Student: The target is a bacterial PaaI family thioesterase.

Its sequence is: MNKNSVHDGAALLNGDRVSSTLAAIPYARHLGVRVAEFSEAGAVVFHLPFEERLVGNVTLPALHGGVIAAFMQVAALASTYSFLRGERLPKLVDFSLDYLSSAGPMDLYAVCDMHRVGKRIAAVGVRCWQQSPDNPVGVGRAHVFIAQSASDPNLQHVRSDQNSIAAHLATATGANSPLPTKAEDSK

The starting binder is: MDRPYLHLRFVYDYDGGMVDITVTLFLKRPDGSLRELGRHTRRAPVEDDQSYYMFLAHEEAAAQARRAF

Tutor: All the structures and effects on binding discussed here are computed predictions, not laboratory measurements.

Student: What happens with Y5→E/D49→E in the binder?

Tutor: Predicted affinity is about unchanged. Y5, on the binder's first strand, hydrogen-bonds to target D98 and rests against D98 and L100. D49, in a binder loop, lies against target P26 and hydrogen-bonds to the backbone of Y27. Both glutamates make only glancing contacts, and as the binder shifts, its M54 leaves target A69 and A70. The contacts don't explain why these losses cost so little. The starting design remains our baseline.

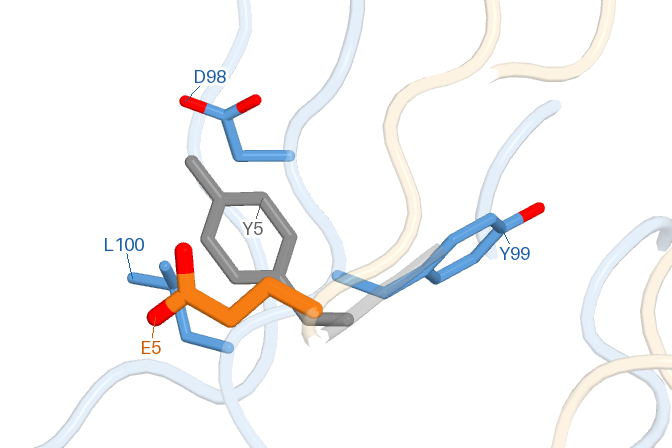
Binder Y5→E near target D98, Y99 and L100, with the old side chain gray, the new one orange and target residues blue. Each close-up shows one of several predicted models, with close polar atoms joined by dashes; the text goes by what most predictions agree on, which may be fewer bonds.

Student: What about V11→T, further along that strand?

Tutor: It ties with the baseline by the score. Valine and threonine are similar in shape, and either one only grazes target V93 and D94, so the added hydroxyl probably has little to engage.

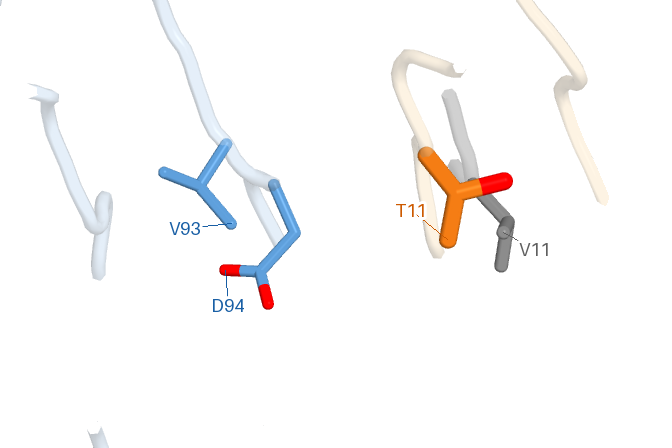
Binder V11→T beside target V93 and D94.

Student: How does H7→R fare?

Tutor: No real change in affinity is expected. On the binder strand, H7 hydrogen-bonds to target D98 and the backbone of L97. Arginine replaces these bonds with a salt bridge to D98, which may be a roughly even trade. H7 stays.

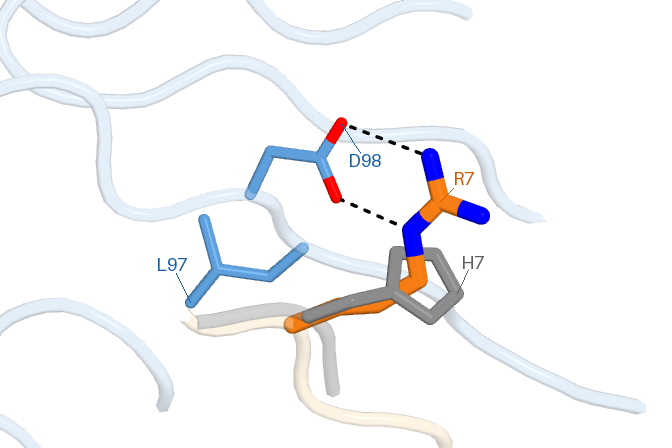
Binder H7→R with target L97 and D98, the old binder overlaid on the new pose.

Student: And E47→D?

Tutor: This mutant is level with the baseline by the score. E47 sits in a binder loop and just brushes target A172, while the shorter aspartate makes no lasting contact. Binder E59 also loses its hydrogen bond to the backbone of target G66, at no evident cost.

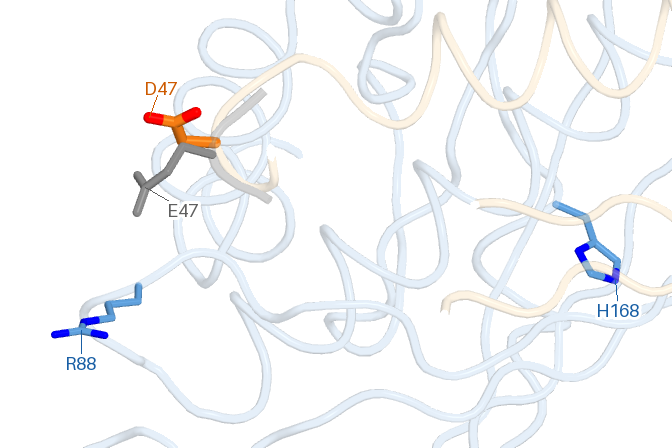
Binder E47→D, shown with target R88 and H168.

Student: What if E59 itself changes, as in E59→I?

Tutor: Affinity is expected to hold steady. From the binder's helix, E59 hydrogen-bonds to target H64 and the backbone of G66. Isoleucine's side chain can form neither bond and finds no stable contact, which suggests those bonds add little overall. Exposed polar groups can often bond to water just as well.

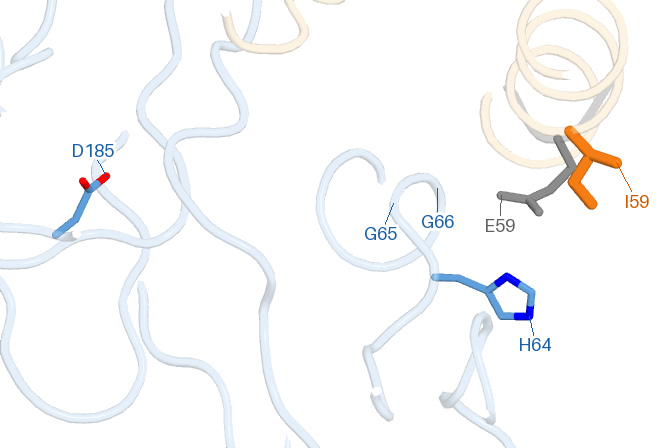
Binder E59→I with target H64, G65, G66 and D185.

Student: What does Y5→A/R66→P do?

Tutor: By the score, it is neither superior nor inferior. Alanine gives up Y5's contacts with target D98 and L100 and only skims Y99. Binder position 66, late in the helix, has no regular target contact as either residue, and binder F55 comes away from target V67. Proline usually disturbs a helix, but may be tolerated this near the chain's end.

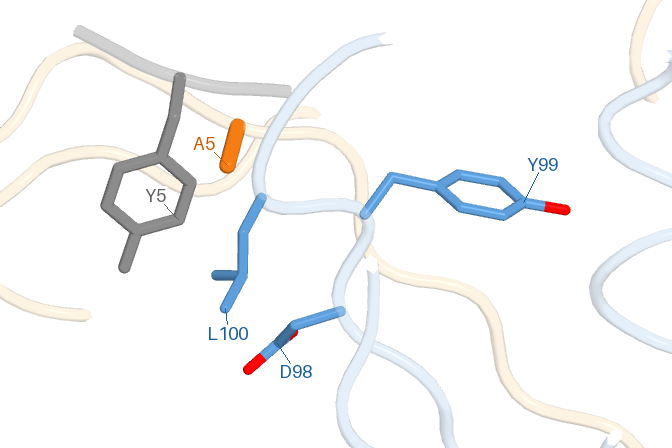
Binder Y5→A near target D98, Y99 and L100.

Student: And the pairing Y5→A/E47→P?

Tutor: It leaves predicted affinity about where it was. A5 again loses the tyrosine's contacts, and P47 loses the loop's faint touch on target A172. In the shifted pose, binder F10 meets target Q73 and binder K28 meets target D98. Meanwhile, binder D49 and E59 lose their bonds to the target backbone, and binder M54 leaves target A69. Gains and losses may cancel, and the baseline is still the starting design.

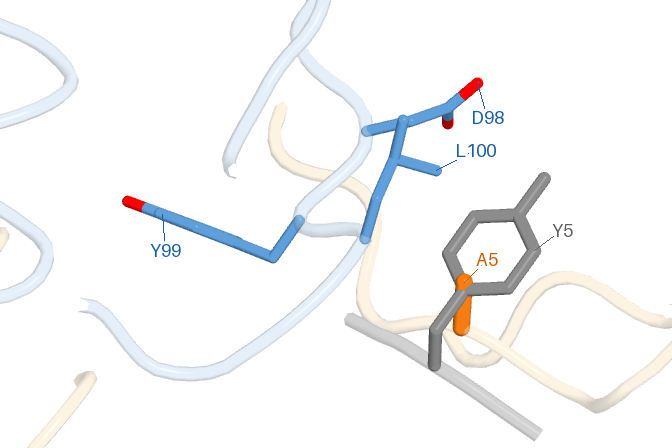
The Y5→A mutation of this binder pair, with target D98, Y99 and L100.

Student: What comes of H58→Y, in the helix?

Tutor: It is expected to enhance affinity, and it becomes the baseline. Binder H58 lies over target G65 and G66, hydrogen-bonding to the G66 backbone and to Y99. Tyrosine drops those bonds but covers target H64 as well as both glycines. Glycines leave the backbone exposed, so a broader aromatic ring plausibly fits this surface better. The pose also moves, which could contribute: binder F10 gains target Q73, binder F55 loses target V67, and binder E59 loses its bond to target G66.

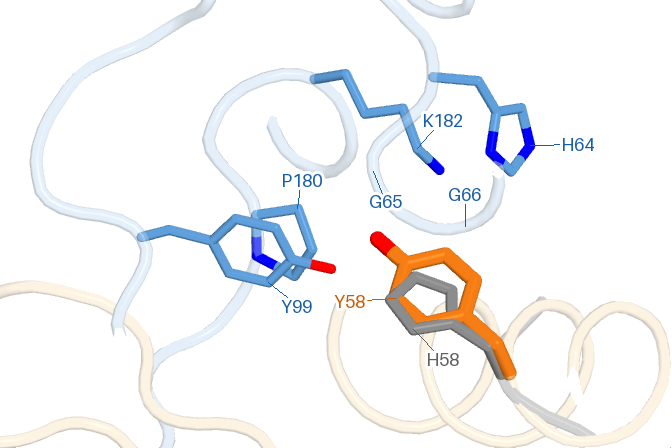
Binder H58→Y with target H64, G65, G66, Y99, P180 and K182, the old binder overlaid on the new pose.

Student: With Y58 in place, what does L6→M do?

Tutor: The mutant and the baseline are comparable by the score. On the binder strand, both residues pair backbone to backbone with target Y99 and lean against it. Methionine lacks leucine's contact with target P180, and binder F10 slips off target Q73, but the preserved pairing may matter more. L6 stays.

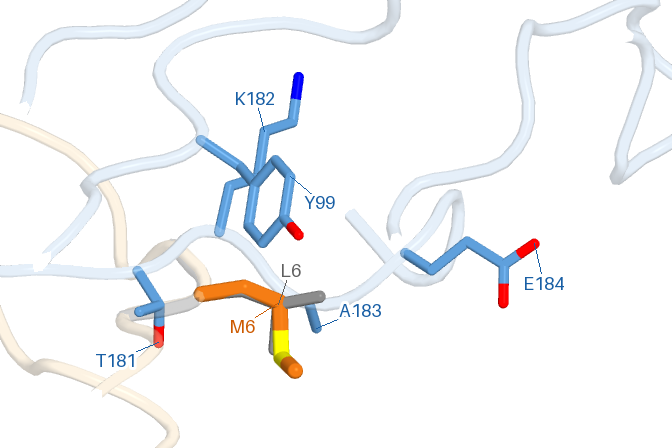
Binder L6→M with target Y99, T181, K182, A183 and E184, the old binder overlaid on the new pose.

Student: How about H7→V/D13→S?

Tutor: The expected effect on affinity is negligible. Valine loses H7's hydrogen bonds to target L97 and D98, keeping only a light touch. Further along the binder strand, D13 hardly reaches target S160 and D161, and serine has no consistent partner. Together with H7→R, this suggests that position 7 doesn't depend on histidine. Neither mutation is kept.

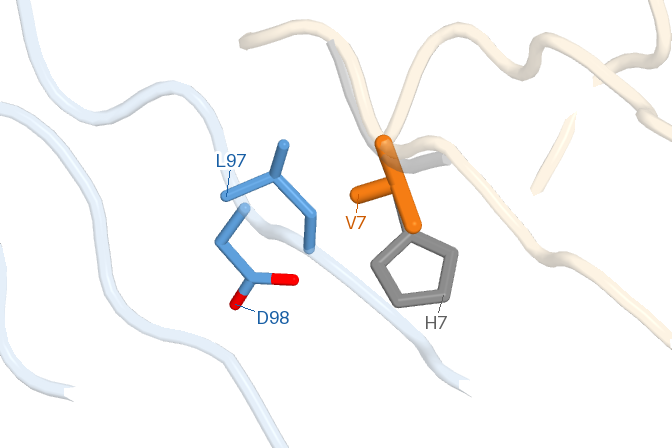
Binder H7→V beside target L97 and D98, the old binder overlaid on the new pose.

Student: What is the result for Y53→V?

Tutor: This mutant is superior by the score, so V53 joins Y58 in the baseline. The contacts don't explain it. Neither residue at this helix position makes sustained contact with the target, and as the pose shifts, binder Y14 loses target F145. An indirect effect on how the helix sits is possible, but that is conjecture.

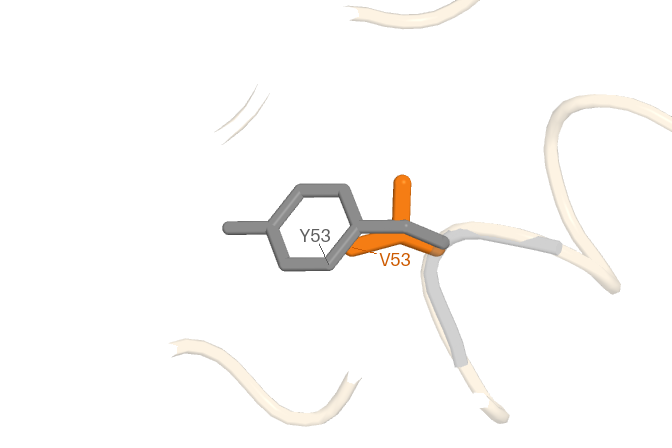
Binder Y53→V, with no target residue near enough to draw.

Student: And D49→K, back in the loop?

Tutor: That is expected to reduce affinity. Binder D49 nestles against target P26 and Y27 and hydrogen-bonds to the Y27 backbone. Lysine leaves that site and only brushes target G174 through S177, while binder M54 loses target A69. P26 and Y27 begin a target helix, where free backbone NH groups tend to favor a negative charge, so a positive side chain is probably a poor match. D49 stays.

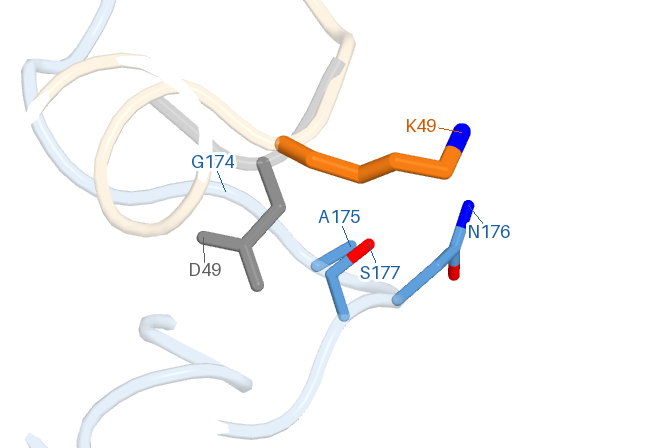
Binder D49→K with target G174, A175, N176 and S177, the old binder overlaid on the new pose.

Student: What about an uncharged residue there, D49→F?

Tutor: It is inferior to the baseline by the score. Phenylalanine settles against target L92 instead of P26 and Y27. The binder's helix loses contacts too: Y52 with target Y27, M54 with target A69, and F55 with target H64. The earlier mutant containing D49→E also lacks the hydrogen bond yet holds level, so keeping an acidic residue may matter more than that bond. This is tentative, since that mutant has another mutation and a different baseline.

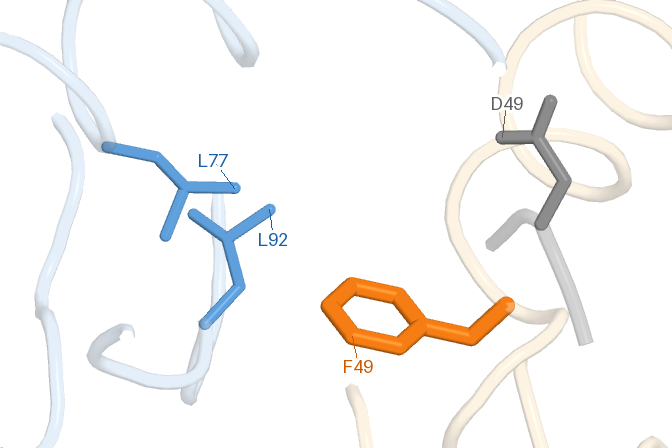
Binder D49→F with target L77 and L92, the old binder overlaid on the new pose.

Student: How does L8→A/S51→I compare?

Tutor: The pair is expected to enhance affinity, and both mutations enter the baseline. On the binder strand, A8 keeps the backbone bond to target L97 but gives up leucine's packing against L97 and Y99. In the binder helix, S51 touches target Y27, whereas isoleucine reaches target I25, A70 and V74. The pose shifts, and binder F10 loses target Q73. Covering that nonpolar patch with isoleucine is a plausible source of the gain, but neither mutation appears alone, so the credit belongs to the pair.

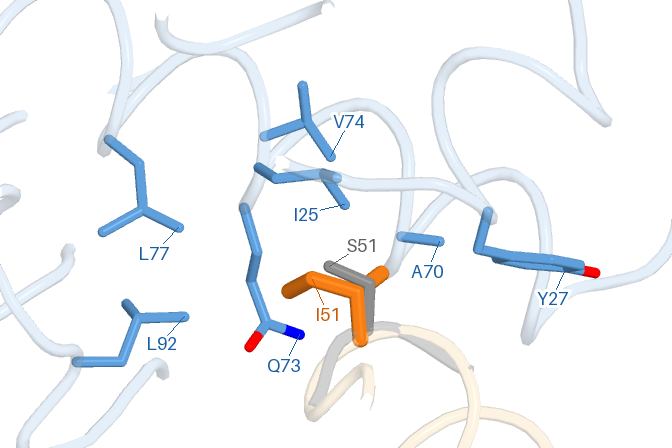
Binder S51→I with target I25, Y27, A70, Q73, V74, L77 and L92, the old binder overlaid on the new pose.

Student: What follows from Y5→I/L6→P?

Tutor: Modelled affinity is much the same, so the baseline stands. Here binder Y5 simply rests on target D98, as does isoleucine. P6 retains both the packing and the backbone bond with target Y99, presumably through its carbonyl, since proline has no backbone NH. Elsewhere, binder F69 gains target Y99 and binder M54 loses target A69.

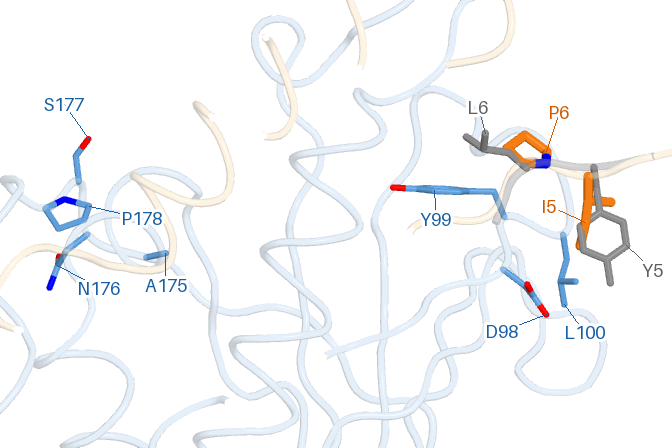
Binder Y5→I/L6→P with target D98, Y99, L100 and A175 through P178.

Student: And Y5→H?

Tutor: It matches the baseline by the score and isn't carried forward. Histidine keeps the contact with target D98 and adds a hydrogen bond to it, with no apparent benefit. This fits the other mutants at binder position 5, where the side chain seems to matter little.

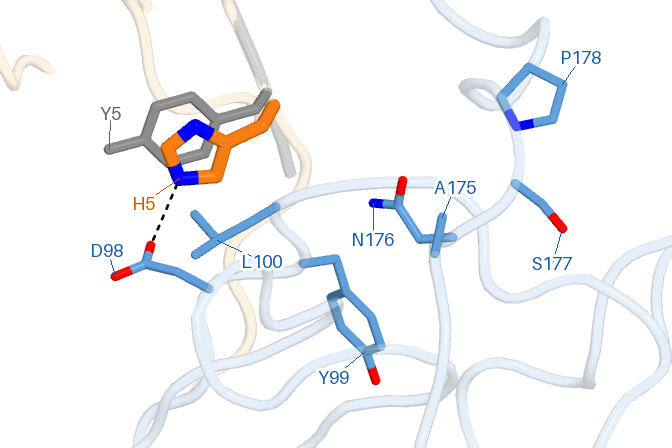
Binder Y5→H with target D98, Y99, L100 and A175 through P178.

Student: Which design ranks best overall?

Tutor: The one carrying L8→A/S51→I/Y53→V/H58→Y. It is far superior to the start by the score, and its interface is predicted with confidence.

Its sequence is: MDRPYLHARFVYDYDGGMVDITVTLFLKRPDGSLRELGRHTRRAPVEDDQIYVMFLAYEEAAAQARRAF

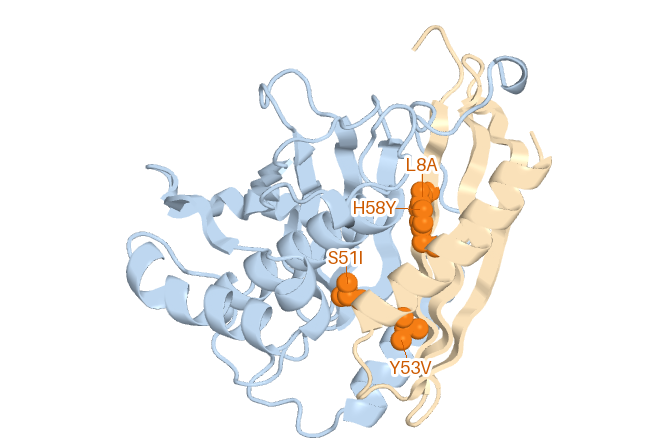
The whole final complex, with the target pale blue, the binder pale orange and the side chains from L8→A/S51→I/Y53→V/H58→Y as orange spheres.

Student: So what does this target want from a binder?

Tutor: The predictions favor a strand paired with the target's strand, and a helix covering the surface beside it. Binder L6, A8, F10 and Y12 form backbone bonds with target Y99, L97, F95 and V93, respectively. Aromatic side chains add to this: F10 lies against target A69 and F95, Y12 bonds to target Q73, and Y14 bonds to the backbone of target L92. No mutant tests those aromatics.

On the binder helix, the predictions favor nonpolar and aromatic side chains. Tyrosine at 58 covers target H64, G65 and G66, and also meets Y99 in the final design. Isoleucine at 51, favored together with alanine at 8, covers target I25, A70 and V74. Binder Y52 and F55 lie against target Y27, and binder M54 against target A69 and A70. Valine is preferred to tyrosine at binder position 53, for reasons the contacts don't reveal.

In the binder loop, the predictions favor keeping an acidic residue at 49, next to target P26 and Y27, and avoiding lysine or phenylalanine there. The mutations at binder positions 5, 6, 7, 11, 13, 47, 59 and 66 make little predicted difference, even when they add a hydrogen bond or salt bridge to target D98.